User: The target is a bacterial thiamin biosynthesis sulfur carrier protein, and the binder is a nanobody.

Target sequence: MLTLTVNGKTRTYHNLASLSDLLQQLQFDPERVAIEYNGTIVTRDRFATTALHTGDRVEIVQFVGGG

Starting design: EVQLVESGGGLVKPGGSLRLSCAASGFTVSGYIMAWFRQAPGKEREFVSAIFRPGVTDFARSVKGRFTISRDNAKNSLYLQMNSLRAEDTAVYYCAAFPGFGGSGSGGAEDYWGQGTLVTVSS

Here is the predicted structure of the unmutated complex.
């Protein structure tokens, strides 16, 4: 159980450990997003290896170009 | 008014190189996430590359190591250098601008898009 702030909204999340897991739960396509993790930009090759902890802040921008 | 105008597309042989340019007006490129997308016939538009405000770059897996992205803040322009081109890189390439992180640009309400430039990779 993790408490994260995602795009300015704080929520409790279950059964996730990485940015990839978060994207899957939010139903974002990892090929169509950009992520800033605690003020640092994370490139997509790092999504699966970036561990999450309570208190982390995540900003996600979706590249909505074709739906 | 905001405009993004792409140029530099054309016909190139496999293994060749092209450099795409995107001239921006009506906003400052350094304040935005600047990106390239492409759309091949019969496919959805897909992410190619982005450059973020602090200069960090990101690439789609299919182009990483072959393409580079840069911006020139003085010319308010974005560039895509495409090397080792393959037939599967054939597409219309679009320049795009997204407002960025920190709550102001989330959700893409103020995204800007260019009209596209055609790149054909063919023998």
């Amino acid at each position: 159980m993790l408490t994260l702030t995602v795009n300015g909204k704080t929520r409790t999340y279950h059964n996730l450990a990485s940015l990839s897991d978060l994207l899957q739960q939010l139903q974002f396509d990892p090929e169509r997003v950009a992520i800033e993790y605690n003020g640092t930009i994370v490139t997509r090759d790092r999504f699966a290896t970036t561990a999450l902890h309570t208190g982390d802040r995540v900003e996600i921008v979706q590249f909505v170009g074709g739906g | 008014e905001v405009q993004l105008v792409e140029s530099g597309g054309g016909l190139v042989k496999p293994g060749g190189s092209l450099r795409l340019s995107c001239a921006a007006s009506g906003f400052t490129v350094s304040g935005y996430i600047m990106a390239w997308f492409r759309q091949a016939p019969g496919k959805e538009r897909e992410f190619v590359s982005a450059i973020f405000r602090p200069g960090v770059t990101d690439f789609a897996r299919s182009v990483k190591g072959r393409f580079t992205i840069s911006r020139d803040n003085a010319k308010n322009s974005l560039y895509l250098q495409m090397n080792s081109l393959r037939a599967e890189d054939t597409a219309v390439y679009y320049c795009a601008a997204f407002p960025g992180f920190g709550g102001s640009g989330s959700g893409g309400a103020e995204d800007y898009w260019g009209q596209g430039t055609l790149v054909t990779v063919s023998s």

How does this design sit on the target?

Advisor: The structures and outcomes here are all computed, not measured. Numbering is sequential along each chain, with no antibody scheme.

In the binder's CDR3, Phe101 lies across target Ala34, Ile35, Glu36, Ile41, Glu59 and Val61, mostly strand residues. In CDR2, Phe52, Pro54 and Val56 gather around target Ile41, while binder Asp58 pairs with target Arg44. Binder Phe37, Phe47 and Phe98 surround target Phe63. The framework adds salt bridges from Glu44 to target Arg32 and from Lys64 to target Asp45.

User: Should G100Y/F101K be avoided?

Advisor: Yes, predicted binding drops. Binder Gly100 only grazes target Val61, but binder Phe101 covers a broad patch, and the variant has no reliable pose. Losing that ring is a plausible cause, though the tyrosine may contribute.

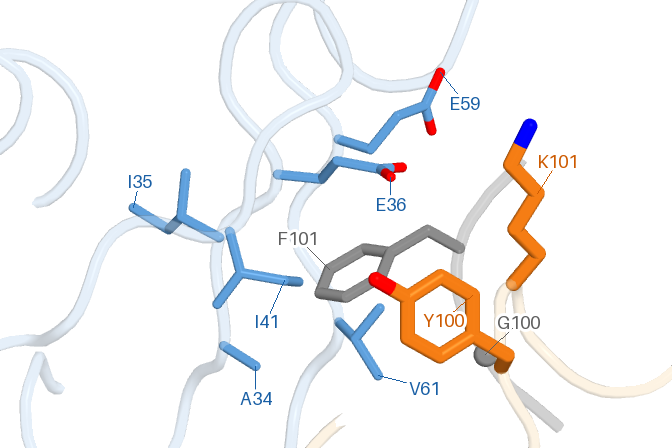
G100Y/F101K near target Ala34, Ile41 and Val61, with old side chains gray, new ones orange and target residues blue. Only one of the repeated predictions is pictured each time, with dashes for its possible hydrogen bonds; a bond that most other predictions lack is treated as absent in the text.

User: Is the D58W/S106V variant predicted to be the better binder?

Advisor: No, it is predicted to be far worse and cannot be placed with confidence. Binder Asp58 rests against target Thr43 and holds target Arg44 by both a salt bridge and a hydrogen bond to its backbone. Bulky, uncharged tryptophan cannot reproduce that arrangement. Binder Ser106 has no stable contact, so D58W is the likelier cause.

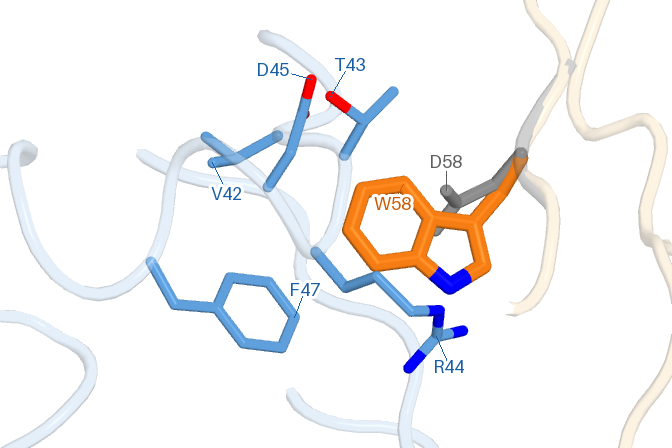
D58W, overlaid on the earlier design's pose, beside target Thr43, Arg44 and Asp45.

User: Does V56F/G100M disrupt the binder's association with the target?

Advisor: Yes, modelled association is severely disrupted. Binder Val56 sits against target Ile41, and binder Gly100 is at the edge of target Val61. Both mutations add bulk, which might crowd the interface or reshape the loops, but there is no dependable pose to check.

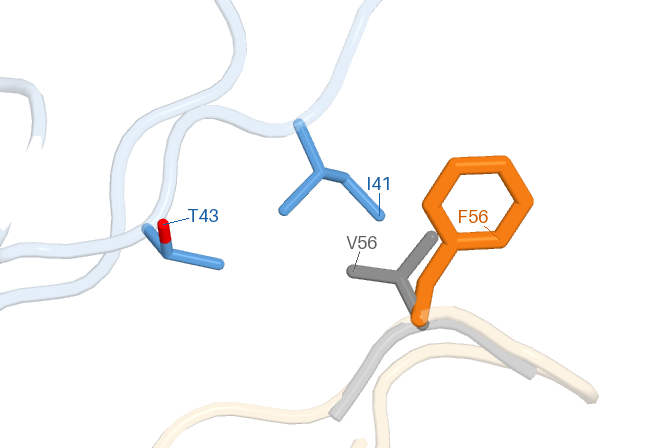
V56F, overlaid on the earlier design's pose, beside target Ile41 and Thr43.

User: Should F101S be avoided?

Advisor: Yes, predicted binding drops sharply, and no convincing pose remains. This single mutation isolates binder Phe101. Small, polar serine presumably cannot cover target Ala34, Ile41, Val61 and their neighbours as the flat, nonpolar ring does.

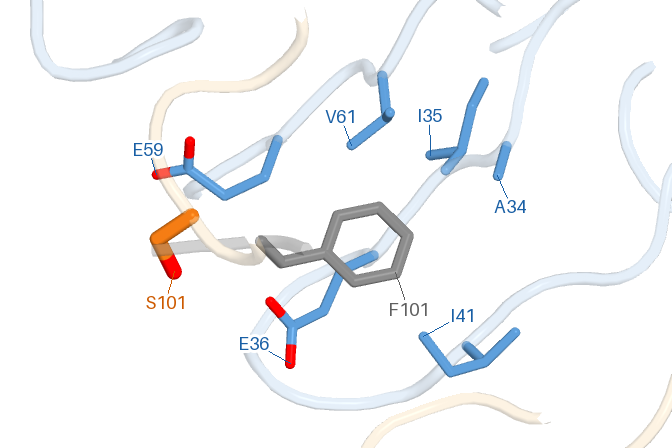
F101S with target Ala34, Ile35, Glu36, Ile41, Glu59 and Val61.

User: Is V29I/S106D predicted to bind better than the starting design?

Advisor: No, it is predicted to be worse, with an uncertain pose. Neither binder Val29 in CDR1 nor Ser106 in CDR3 touches the target consistently beforehand, so the contacts do not explain the loss.

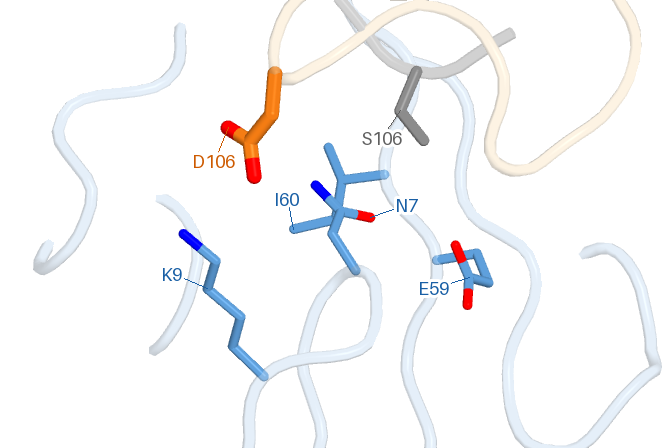
S106D, overlaid on the earlier design's pose, near target Asn7, Lys9, Glu59 and Ile60.

User: Does P54D/G102R disrupt association?

Advisor: No, predicted association is essentially unaffected. Binder Arg102 forms a salt bridge with target Glu59, which the glycine hardly reaches, while binder Asp54 gives up most of the proline's packing against target Ile41. The gain and loss may cancel. The starting design remains the best design so far.

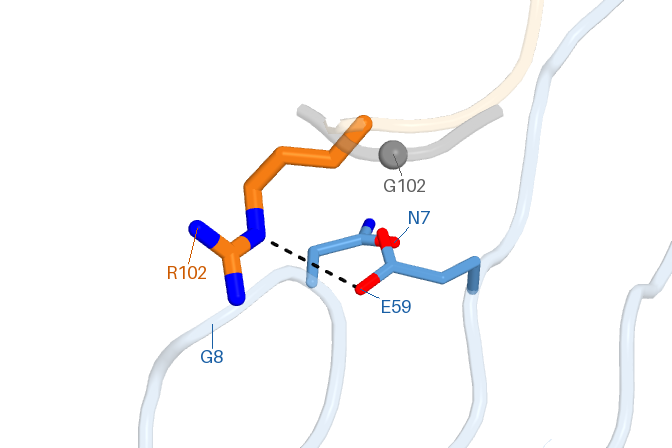
G102R with target Asn7, Gly8 and Glu59.

User: Should V56H/G102Q be avoided?

Advisor: Yes, binding is expected to drop, and the variant has no trustworthy pose. Polar histidine may suit target Ile41 less well than binder Val56 does. Replacing binder Gly102, which just brushes target Glu59, could also matter.

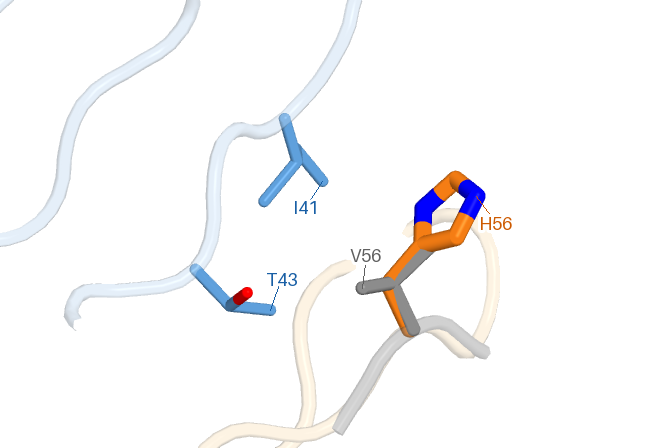
V56H, overlaid on the earlier design's pose, beside target Ile41 and Thr43.

User: Is the D58E variant predicted to be the better binder?

Advisor: No, it is predicted to be far worse, with no reliable placement. Glutamate keeps the charge of binder Asp58 but is one carbon longer. This suggests that engaging both the side chain and the backbone of target Arg44 depends on exact reach.

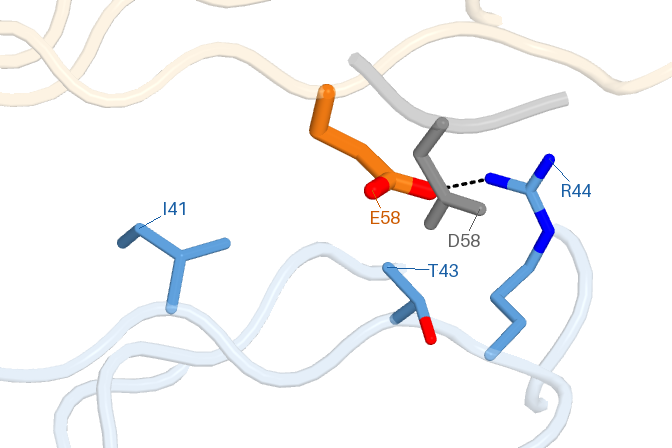
D58E with target Ile41, Thr43 and Arg44.

User: Does G103K disrupt association with the target?

Advisor: No, association is predicted to improve, and G103K is carried forward. Binder Gly103 grazes target Glu59, and the lysine makes no lasting contact, so direct contacts do not explain the gain. A less flexible loop or longer-range attraction to that glutamate is possible.

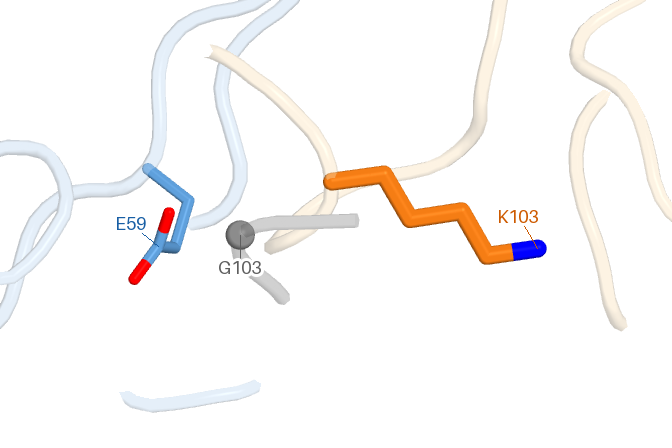
G103K with target Glu59.

User: Should F52Y/F98M be avoided on that background?

Advisor: No, it boosts predicted binding, and both mutations join the best design so far. Binder Tyr52 keeps a ring against target Ala34 and Ile41. Flexible binder Met98 reaches target Val61, Gln62 and Phe63, where the phenylalanine meets only Phe63.

The framework adjusts too. Binder Ala35 and Phe37 gain contact with target Phe63 and Arg32, respectively. Binder Phe47 trades target Phe63 for a backbone hydrogen bond with target Glu31, and binder Arg45 loses its bond to target Arg32. Neither mutation can be credited alone.

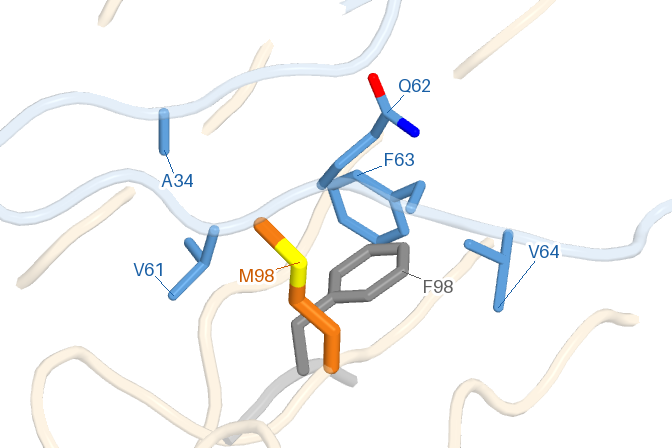
F98M with target Val61, Gln62 and Phe63.

User: Is P54A/M98Y predicted to bind better than that design?

Advisor: No, it is predicted to be far worse. Binder position 54 now has no consistent contact as either proline or alanine. Binder Tyr98 keeps target Phe63 but loses Val61 and Gln62. Framework packing against target Arg32, Phe63 and Gly66 also declines, although the backbone bond to Arg32 returns. The tyrosine's hydroxyl may fit poorly here, but P54A could also alter CDR2.

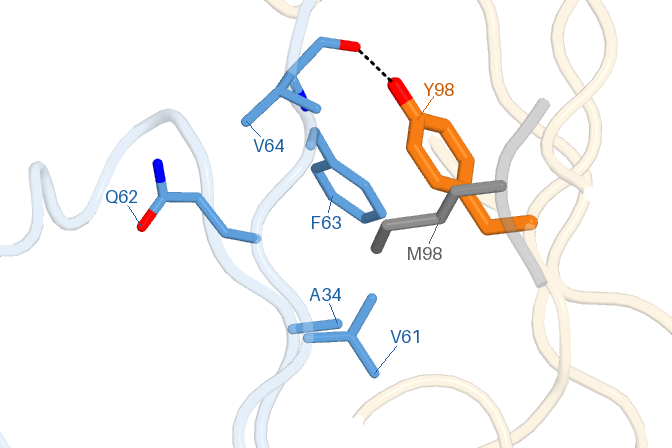
M98Y with target Val61, Gln62 and Phe63.

User: Does Y52L/D58E disrupt association?

Advisor: Yes, computed association is badly disrupted, leaving no credible pose. The binder loses its ring against target Ala34 and Ile41 and lengthens the acid that holds target Arg44. D58E is very damaging alone, so this says little about leucine at binder position 52.

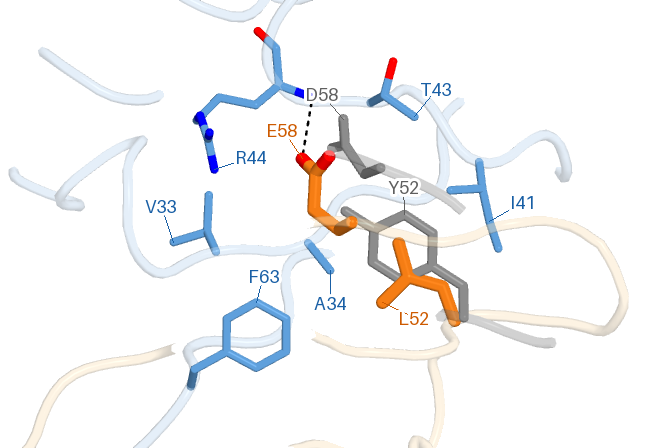
Y52L/D58E with target Ala34, Ile41, Thr43 and Arg44.

User: Should M98F/D111G be avoided?

Advisor: No, it raises predicted binding and becomes the best design so far. Binder position 98 returns to phenylalanine and touches only target Phe63. Binder Asp111 hydrogen-bonds to the backbone of target Val64, and Gly111 does so through its own backbone.

Binder Ser106 gains another backbone pairing, with target Gln62, while binder Ile33 and Phe47 pick up target Val61 and Phe63, respectively. Binder Ala35 and Ala96 leave target Phe63, and the bond to target Glu31 goes. Glycine may let CDR3 lie closer along the target's chain, though D111G is not tested alone.

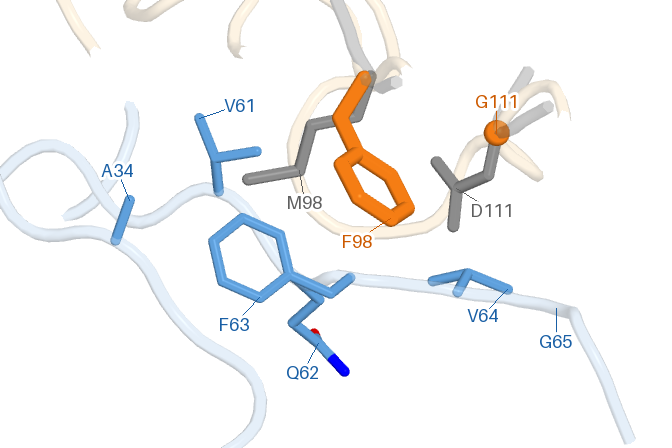
M98F/D111G with target Gln62, Phe63, Val64 and Gly65.

User: Is the V56Y/F98L variant predicted to be the better binder?

Advisor: No, it is predicted to be much worse. Binder Tyr56 still meets target Ile41, and binder Leu98 spreads over target Val61, Gln62 and Phe63. Binder Ala35 regains target Phe63, but binder Ile33 leaves target Val61, binder Phe47 leaves target Phe63, and binder Tyr52 loses a hydrogen bond to target Arg44. Either mutation may be unsettling its neighbours.

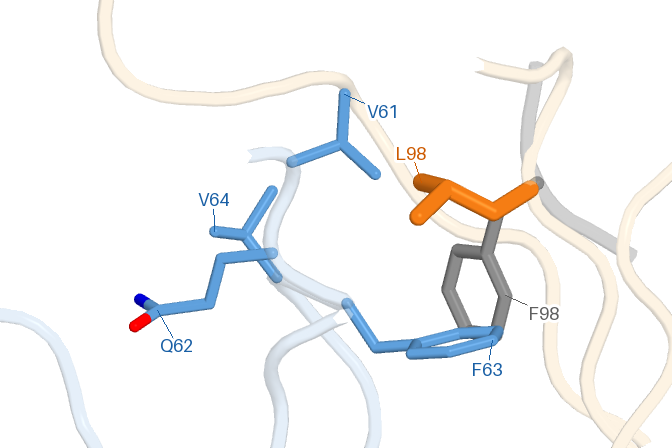
F98L with target Val61, Gln62, Phe63 and Val64.

User: Does I33M/V56A disrupt association?

Advisor: Yes, predicted association is strongly disrupted. Binder Ile33 touches target Val61 and Phe63, whereas methionine keeps only Val61, and binder Ala56 seems too short for target Ile41. Binder Arg45 also releases target Gly66, and binder Tyr52 loses its bond to target Arg44. A new backbone bond from binder Gly107 to target Gln62 apparently cannot compensate.

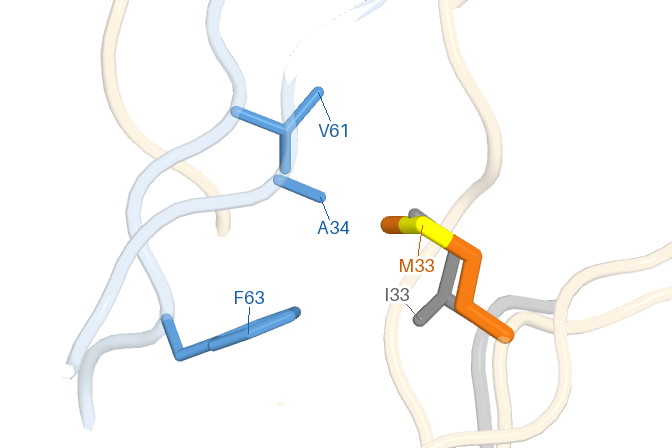
I33M with target Ala34, Val61 and Phe63.

User: Should F59Y/G108N be avoided?

Advisor: Yes, modelled binding falls. Both binder positions stay peripheral: 59 skims target Arg44 either way, and Asn108 brushes target Gln62 as well as Val64. However, binder Ser106 loses its backbone bond to target Gln62, and binder Glu110 leaves target Val64 and Gly65. The loop may need the flexibility of Gly108, though the mutations are not separated.

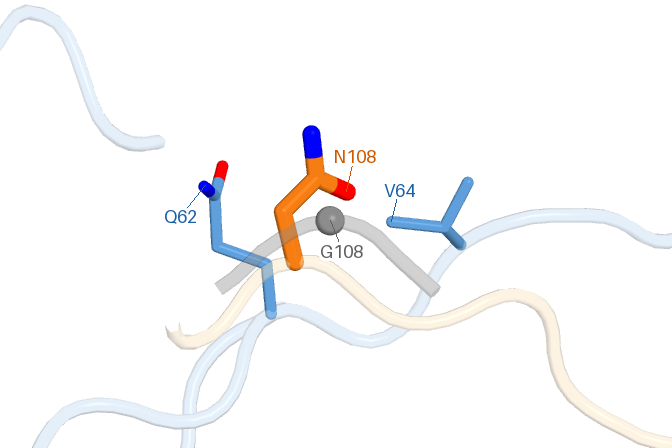
G108N with target Gln62 and Val64.

User: Is the P99L/A109H variant predicted to be the better binder?

Advisor: No, it is predicted to be comparable and is not kept. Binder Leu99, like the proline, hardly reaches target Val61. Binder His109 grazes target Val64, as the alanine does, and also Gln62. The bond from binder Ser106 to target Gln62 disappears here too, so it seems dispensable.

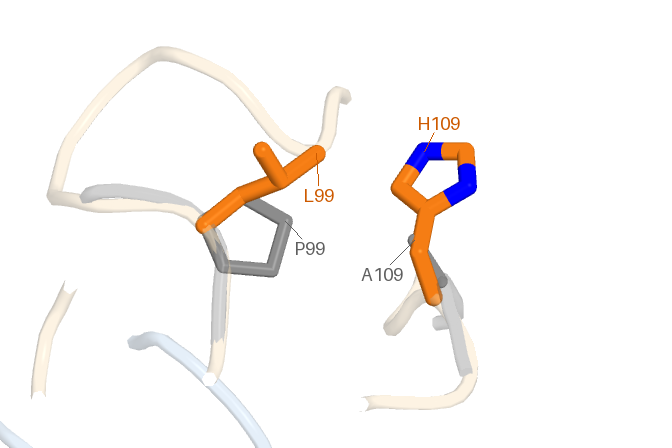
P99L/A109H, with no target residue near enough to be drawn.

User: Which design is best overall?

Advisor: It is the one carrying F52Y/G103K/D111G, with binder Phe98 as at the start. It is predicted to bind far better than the starting design, with moderate confidence in the modelled interface.

Final design: EVQLVESGGGLVKPGGSLRLSCAASGFTVSGYIMAWFRQAPGKEREFVSAIYRPGVTDFARSVKGRFTISRDNAKNSLYLQMNSLRAEDTAVYYCAAFPGFGKSGSGGAEGYWGQGTLVTVSS

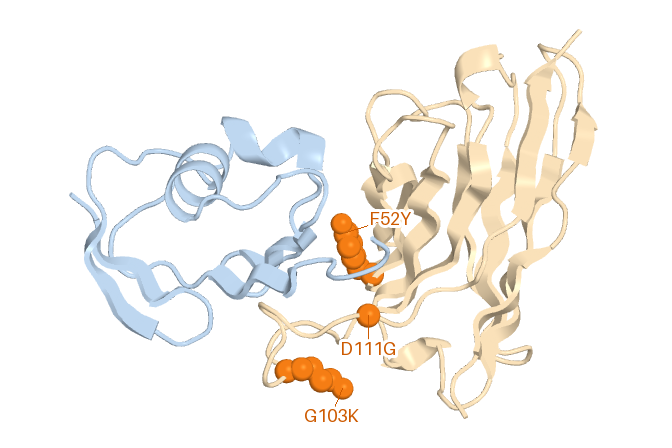
The whole final complex, with the target pale blue, the binder pale orange and the side chains that differ from the start as orange spheres.

User: What does this target want from a binder?

Advisor: The predictions most clearly favor an aromatic ring at binder position 101, across the target's strands, and aspartate at binder position 58, against target Arg44. Beside target Ile41, they favor a ring at binder position 52 and valine at 56, although every replacement of that valine comes with a second mutation. Around target Phe63, they favor a nonpolar cluster of binder Ile33, Phe37, Phe47 and Phe98, with methionine also workable at 98.

In CDR3, they favor Lys103, for unclear reasons, and probably glycines at 108 and 111, which may help the loop follow the target's backbone around Val64. They argue against serine at binder position 101 and even the conservative glutamate at 58. Less certainly, because the evidence comes from paired mutations, they also disfavor tyrosine or leucine at 98, methionine at 33, and larger or smaller side chains at 56.